The starting design was a 120-residue nanobody modelled against a mucin binding domain-containing protein from Lactobacillus helveticus. All structures and binding effects described here were inferred by computation rather than observed.

Target sequence: MAETSENPETETQEAVINFIDLDQNGKQLTSSGVLRGMPGESINDLYSSEIPLKVIKKAGYKVVFNNFDIPGVTQRFSNNKVMIQIFTIGLSKKDSTEGNN

Starting nanobody: QVKLQQSGGGLVQPGGSLRLSCAASESILGMYVLGWYRQAPGNQRELVATIDYNGNISYADSVKGRFTISRDNAKNTVYLQMNNLEPGDTAVYYCNLILLSIYEPPKFYWGQGTQVTVSS

Folding the sequences together gives this model.
């Protein structure tokens, strides 16, 4: 018989992890780009937010909020094929009143 | 549509105190971050303090120990208590609300701004 699965693209869930600069009204610093997986699959298996965070923190930013890594938020693709999952990590420069030494 | 109404600024001598208030037009539910920014003429806007929906608080190093952020959920209001004010604290202070969701980009709301001037 024809494959009982639907077209893989119609069954996949999309997610993105955005890193935004709160000092510039949410201007994007970087992004995971669109990640695709089946509902229930681990997003962490496809993308490590820790790698860009290390770079951003070295550039003098602190994390203000991270809605990808909080209690009650699974780091897995949902089954909501109408809406992309959008995770946001909000960053602000550390107070460096003496940063231009 | 959330609106943020600020009050409480003014002119104060060095060493003085002020309390800023920021009232939201409706209850803030779900995941959010409330904060205070300031901007002096010729400078970039800088983050001063935040409080999130879990009660986590953060301060800029330059105000730590002198400023206290708090909220009153029954009044939908966030406060910034500013003690031991210095001339370098002179700025327009803006209240900020960020509404978070996992299905849409964050929404940003800003208060109208209030001037704080620290001068003898």
């Amino acid at each position: 018989m024809a494959e009982t699965s639907e077209n893989p693209e119609t069954e996949t869930q999309e997610a993105v992890i955005n890193f935004i600069d709160l000092d510039q009204n949410g201007k994007q610093l970087t992004s995971s780009g669109v990640l695709r997986g089946m509902p229930g699959e681990s997003i962490n298996d496809l993308y490590s937010s820790e790698i860009p965070l290390k770079v951003i923190k070295k550039a003098g930013y602190k994390v203000v909020f991270n809605n990808f890594d909080i209690p009650g938020v699974t780091q897995r693709f949902s089954n909501n094929k109408v809406m992309i999952q959008i995770f946001t990590i909000g960053l602000s420069k550390k107070d460096s009143t003496e940063g231009n030494n | 549509q959330v609106k943020l109404q600020q009050s409480g600024g003014g002119l104060v001598q060095p060493g003085g105190s002020l309390r800023l208030s920021c009232a939201a037009s409706e209850s803030i539910l779900g995941m959010y971050v409330l904060g205070w920014y300031r901007q002096a003429p010729g400078n970039q806007r800088e983050l001063v303090a935040t409080i999130d929906y879990n009660g986590n608080i953060s301060y800029a190093d330059s105000v730590k120990g002198r400023f206290t952020i708090s909220r009153d959920n029954a009044k939908n209001t966030v406060y910034l208590q500013m003690n031991n004010l210095e001339p370098g604290d002179t700025a327009v202070y803006y209240c900020n609300l960020i509404l978070l969701s996992i299905y849409e980009p964050p929404k940003f709301y800003w208060g109208q701004g209030t001037q704080v001037t620290v001068s003898s």

Residues are numbered sequentially along each chain, without an antibody scheme. The nanobody used its framework as well as its loops. V33 in CDR1 and I98 and L100 in CDR3 gathered around target F65, while framework L47 and T50 of CDR2 lay against target V64. Further along CDR3, I102 paired backbones with target I86, Y103 rested on target N80, M83 and Q85, and F108 covered target I20, L22, N25 and G26. Framework hydrogen bonds reached target L22, N25 and D95.

Each variant was built from the best design so far, called the parent, and compared with it. All edits were in the binder.

## Position 106

With P106->I, the binder likely ranked below the parent. Isoleucine lay against target T88 just as this CDR3 proline had, but binder Y103 lost its packing on target Q85. Proline restricts the backbone, so its removal may have loosened the loop without adding anything at the interface.

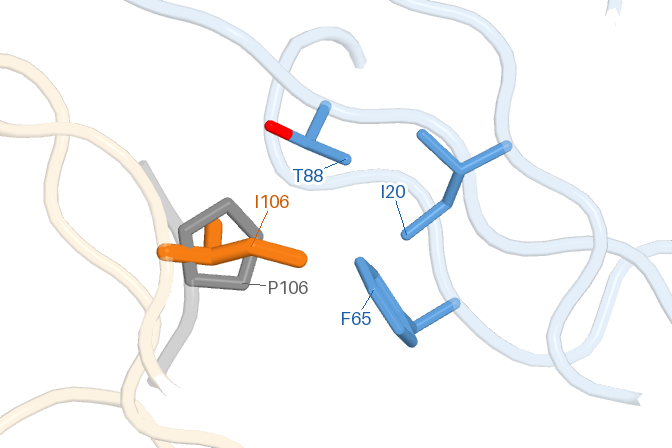
P106->I is shown near target I20, F65 and T88, with the old side chain gray, the new one orange and target residues blue, as in all close-ups. Here and below, any dashes link polar atoms that lie close in one sampled model; only those that persist from model to model count as bonds in the text.

## Position 105

Predicted binding strength for the P105->F variant seemed level with the parent's. Either ring packed against target I86, and the larger one found no new partner. A distant hydrogen bond from binder S62 to target D95 dropped out. The edit was tolerated but not kept.

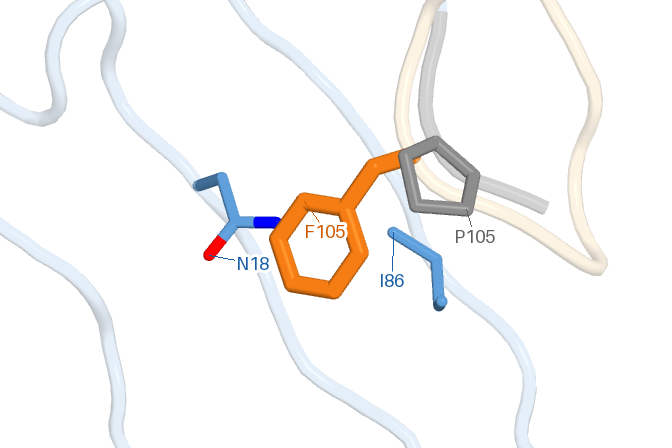
P105->F is shown with target N18 and I86.

## Positions 59 and 103

On making Y59->F/Y103->G, recognition of the target was expected to deteriorate. In CDR2, F59 kept the backbone hydrogen bond to target K62. Glycine paired backbones with target I84 but gave up the tyrosine's packing on target N80, M83 and Q85. Binder D61 also let go of target D95, and binder I98 of target L22. Losing the ring at 103 was a plausible cause, though the edits were not separated.

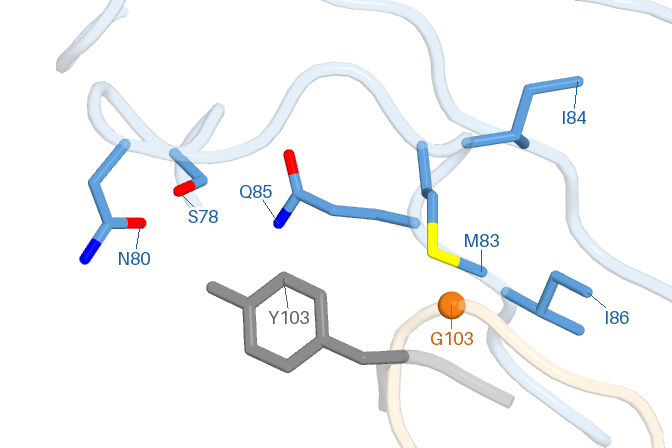
Y103->G is shown with target S78, N80 and M83 through I86.

## Position 98

With I98->F, the binder likely ranked far below the parent. Isoleucine had sat at the base of CDR3, against target L22 and F65, and with phenylalanine no reliable pose emerged. The rigid ring may have been the wrong shape for that space, despite being hydrophobic.

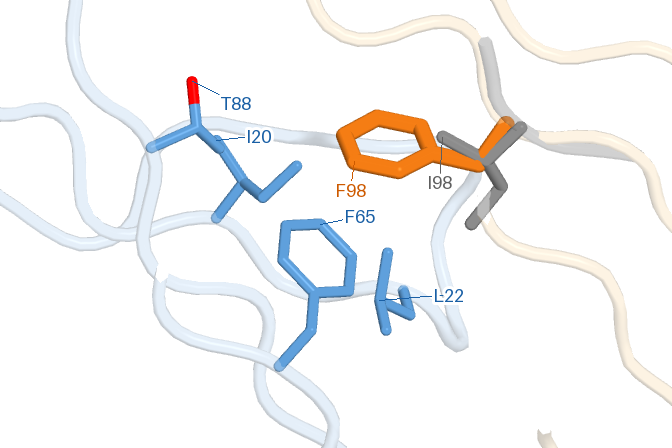
I98->F is shown with target I20, L22, F65 and T88.

## Positions 59 and 98

Predicted binding strength for Y59->Q/I98->P seemed much lower than the parent's. The complex could not be placed with confidence. Proline removes a backbone NH and could have distorted the strand entering CDR3, where isoleucine had met target L22 and F65. Glutamine, however, replaced a ring beside target K62 at the same time, so either edit could have contributed.

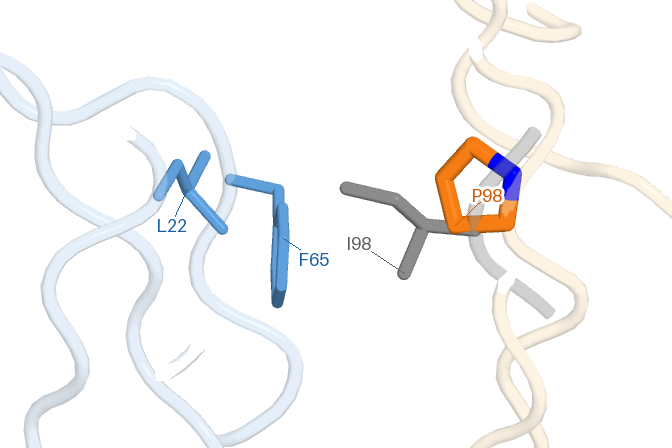
I98->P is shown with target L22 and F65, the variant laid onto the parent's pose.

## Positions 31 and 58

After M31->F/S58->E, recognition was expected to continue essentially unaltered. Methionine in CDR1 had only grazed target I70, and phenylalanine found no lasting partner. In CDR2, serine had brushed target K62, whereas glutamate brushed target V63 and V64 and formed no salt bridge with the lysine. Binder I98 lost its packing on target L22. Both edited positions looked peripheral, and the parent stayed.

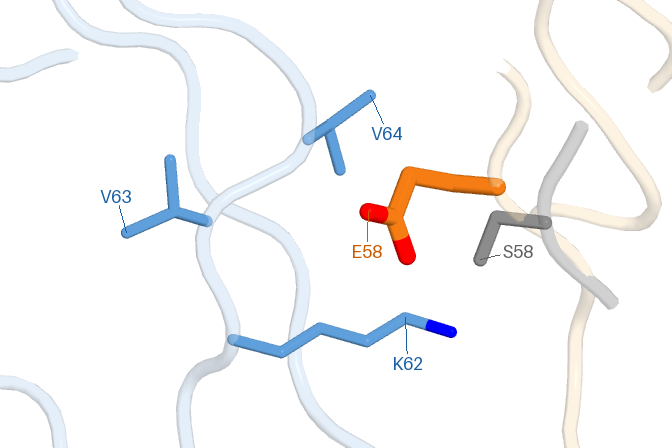
S58->E is shown with target K62, V63 and V64.

## Position 58

With S58->G, the binder likely ranked far below the parent. No dependable pose was found, which the serine's faint contact with target K62 did not explain. Since glutamate had been tolerated here, glycine's flexibility may have unsettled the binder strand that carries Y59 to the target.

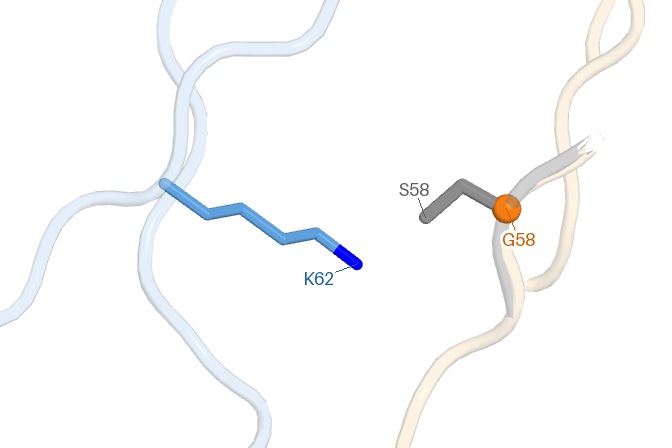
S58->G is shown with target K62, the variant laid onto the parent's pose.

## Positions 54 and 103

Predicted binding strength for N54->L/Y103->W seemed higher than the parent's. The CDR2 asparagine had lacked a steady partner, while leucine reached target I70, a natural hydrophobic match. Tryptophan kept the tyrosine's contacts with target N80, M83 and Q85 and extended them to I84, although binder P105 slipped off target I86. Either added contact could have accounted for the gain, and this variant became the parent.

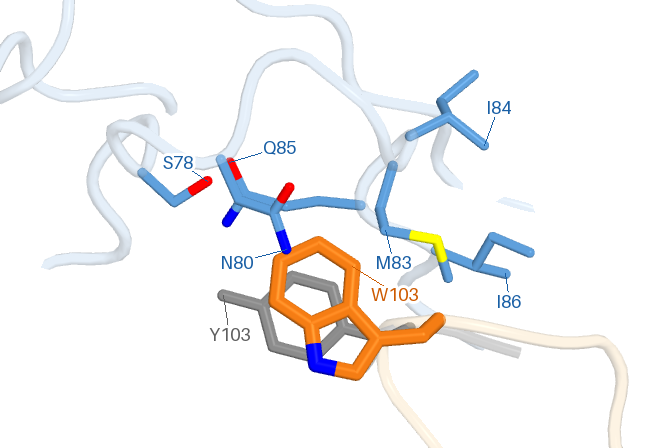
Y103->W is shown with target S78, N80 and M83 through I86.

## Positions 33 and 101

On making V33->T/S101->I, recognition was expected to deteriorate sharply. The variant had no convincing pose. Threonine resembles valine in shape but would put a hydroxyl against the ring of target F65. Isoleucine added bulk in CDR3, where serine had only skimmed target I86. Either change could have been responsible.

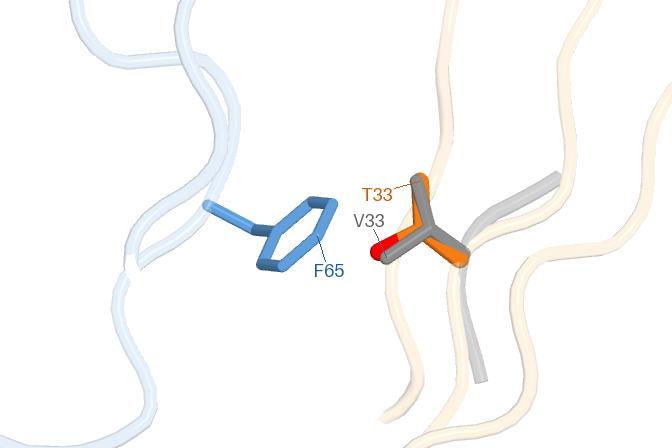
V33->T is shown with target F65.

## Positions 54 and 98

With L54->Q/I98->D, the binder likely ranked far below the parent. Again the pose was uncertain. Glutamine replaced the hydrophobic partner of target I70, and aspartate brought a charge near target L22 and F65, which I98 touched only lightly in this parent. Burying a carboxylate there would be costly, though its effect was not isolated.

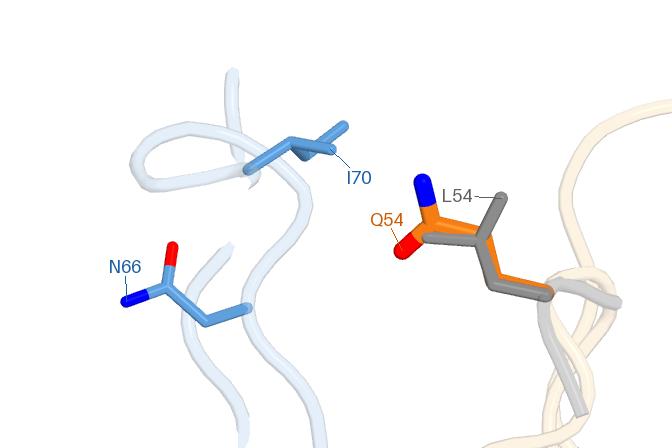
L54->Q is shown with target N66 and I70, the variant laid onto the parent's pose.

## Positions 33 and 54

Predicted binding strength for V33->Y/L54->I seemed much lower than the parent's. Tyrosine still packed on target F65, but isoleucine failed to hold leucine's contact with target I70. Binder I98 and P105 actually regained packing on target F65 and I86, respectively. The contacts hardly explained so large a drop, although crowding by the tyrosine was a possibility.

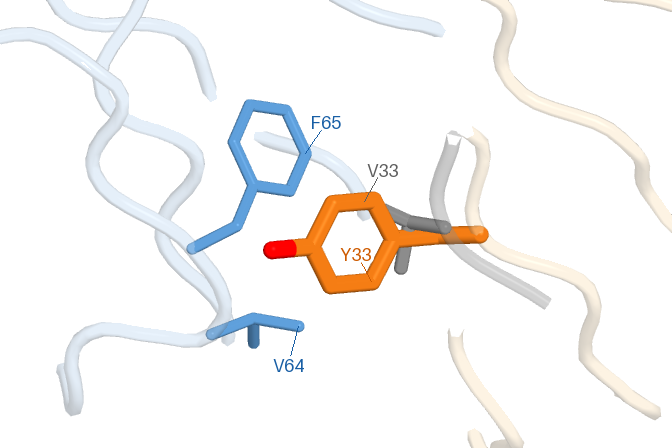
V33->Y is shown with target V64 and F65.

## Position 98

After I98->L, recognition was expected to deteriorate markedly. Leucine packed on target F65, where isoleucine had only brushed it and L22, so the contacts offered no explanation. Every replacement at 98 had now fared badly, alone or paired. Isoleucine's branching near the backbone may have supported the base of CDR3 in a way even its isomer could not.

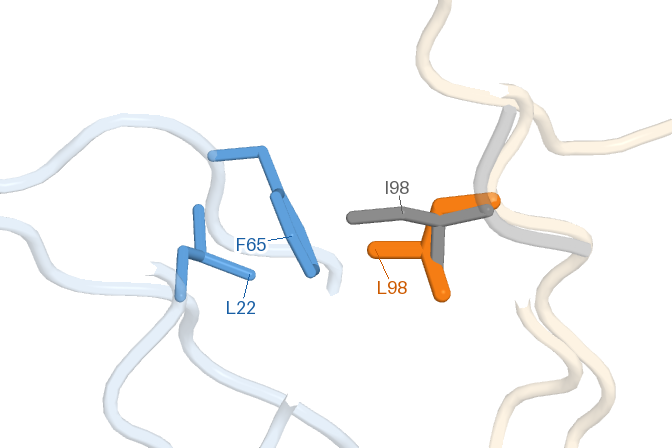
I98->L is shown with target L22 and F65.

## Positions 54 and 102

With L54->K/I102->V, the binder likely ranked below the parent. Lysine still lay against target I70. Valine kept the backbone pairing with target I86 and added packing on F87, and binder P105 returned to target I86. These contacts did not account for the decline, though a charged side chain may have suited target I70 less well than leucine.

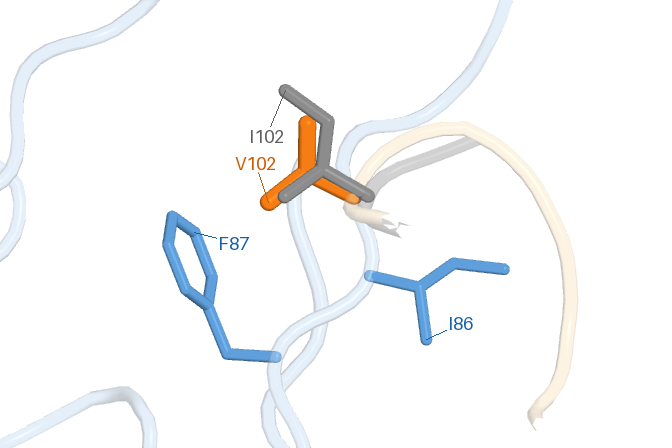
I102->V is shown with target I86 and F87.

## Positions 58 and 59

Predicted binding strength for S58->I/Y59->N seemed level with the parent's. Isoleucine packed on target V64, beyond the serine's light touch on K62, but asparagine lost the backbone hydrogen bond to that lysine. Binder I102 and P105 picked up target F87 and I86, respectively, while binder L54 left target I70. Gains and losses may have cancelled, and neither edit was kept.

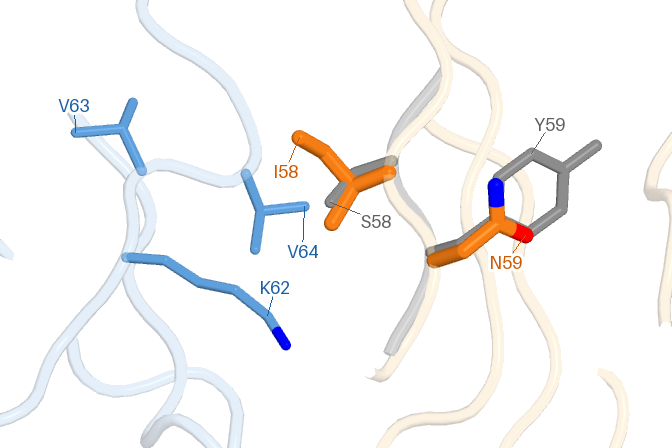
S58->I/Y59->N is shown with target K62, V63 and V64.

## Positions 33 and 100

On making V33->L/L100->V, recognition was expected to improve. The longer leucine at 33 reached target V64 as well as F65, while the shorter valine at 100 stayed on F65. Binder M31 gained packing on target N67, and framework Y37 both packed on and hydrogen-bonded to target D23. Redistributing bulk around F65 may have let the binder seat better. The edits were carried forward together, their separate contributions unknown.

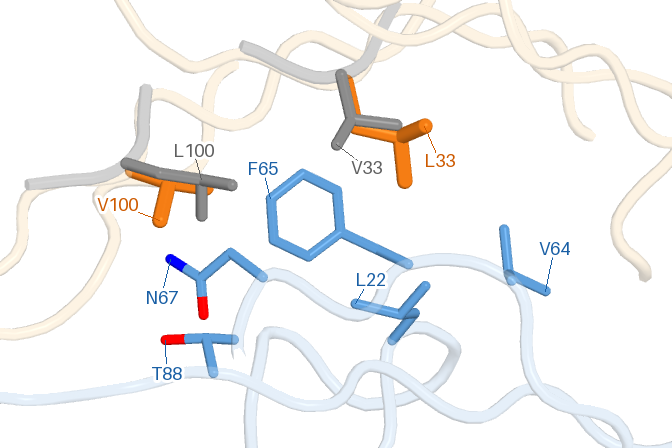
V33->L/L100->V is shown with target L22, V64, F65, N67 and T88.

## Position 33

With L33->F, the binder likely ranked far below the parent. Phenylalanine touched the same target residues, V64 and F65, but binder M31 came off target N67 and binder Y53 came off target F65. Together with the earlier tyrosine variant, this suggested that an aromatic ring here pushed neighbouring contacts apart.

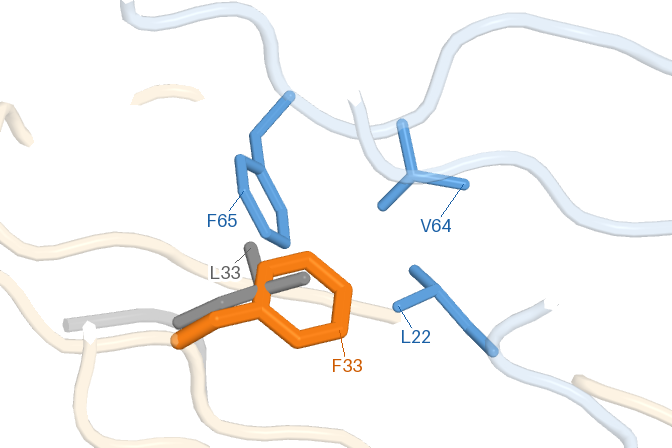
L33->F is shown with target L22, V64 and F65.

## Position 102

Predicted binding strength for I102->N seemed higher than the parent's. Asparagine preserved the backbone pairing with target I86 and also hydrogen-bonded to that backbone through its side chain, which neither isoleucine nor valine could do. Binder W103 additionally reached target S78. The amide probably fastened CDR3 more firmly to the target strand, and this variant became the parent.

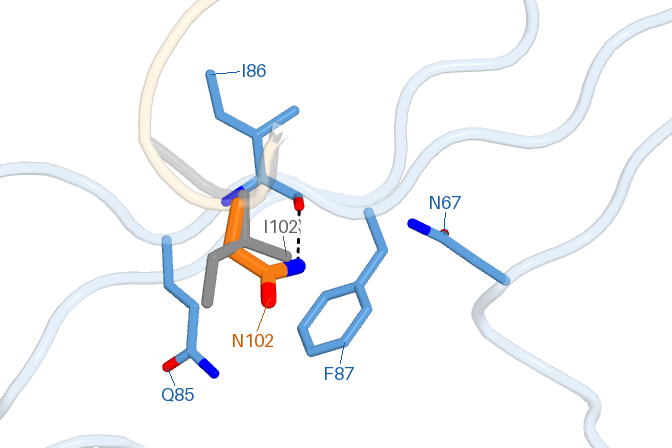
I102->N is shown with target N67, Q85, I86 and F87.

## Position 108

After F108->L, recognition was expected to deteriorate. The CDR3 phenylalanine had spanned target L22, N25 and G26, whereas leucine held only N25. Binder D61 also lost its backbone hydrogen bond to target D95. This patch appeared to need the breadth of a flat ring.

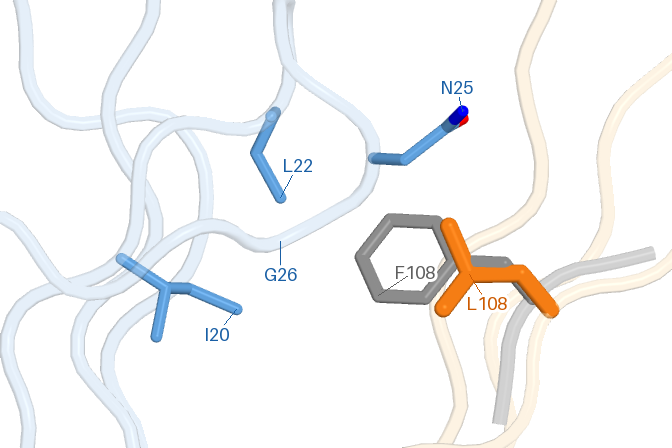
F108->L is shown with target I20, L22, N25 and G26.

## Position 100

With V100->S, the binder likely ranked far below the parent. Valine had packed on target F65, and serine yielded no trustworthy pose. Leucine and valine had both served here, so a small polar side chain probably left the aromatic ring without enough nonpolar cover.

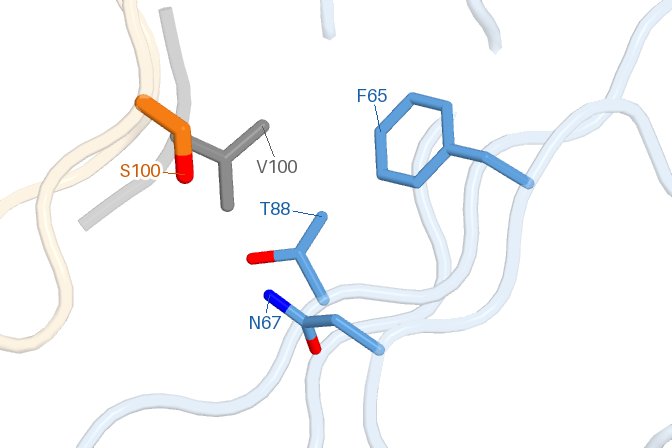
V100->S is shown with target F65, N67 and T88.

## The final design and what the target wants

The best design carried V33->L/N54->L/L100->V/I102->N/Y103->W. It was predicted to bind far better than the start, with a confidently modelled interface.

Final nanobody: QVKLQQSGGGLVQPGGSLRLSCAASESILGMYLLGWYRQAPGNQRELVATIDYLGNISYADSVKGRFTISRDNAKNTVYLQMNNLEPGDTAVYYCNLILVSNWEPPKFYWGQGTQVTVSS

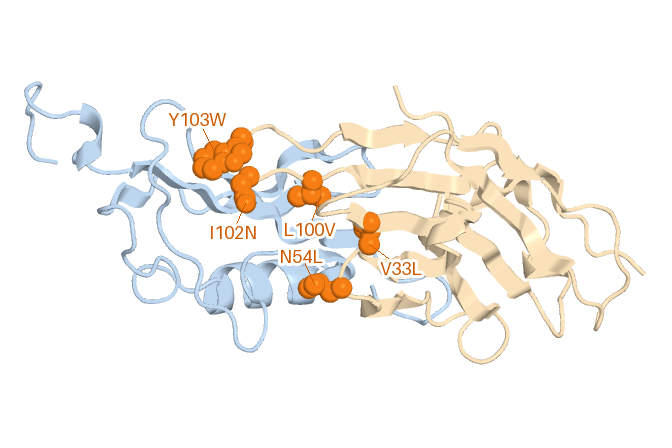
The whole final complex is shown with the target pale blue, the binder pale orange and side chains that differ from the start as orange spheres.

The predictions favored closely fitted aliphatic side chains around target V64 and F65, with leucine at binder 33 and valine at 100, adopted as a pair. They also favored keeping binder I98, even though it ended up with little direct contact. Around target S78 to I86, they favored asparagine at binder 102 to bond with the backbone and a broad aromatic at 103. Tryptophan there arrived together with L54, the hydrophobic partner for target I70, so the two shared the credit.

Binder F108 was preferred over leucine against target L22, N25 and G26, and P106 over isoleucine against target T88. Hydrogen bonds from binder Y37, R45, Y59, D61, S62 and W110 completed the modelled interface, though none was tested in isolation. The predictions argued against aromatic rings at binder 33 or 98, serine at 100 and glycine at 58. Near target F65, they favored the right shape over added bulk.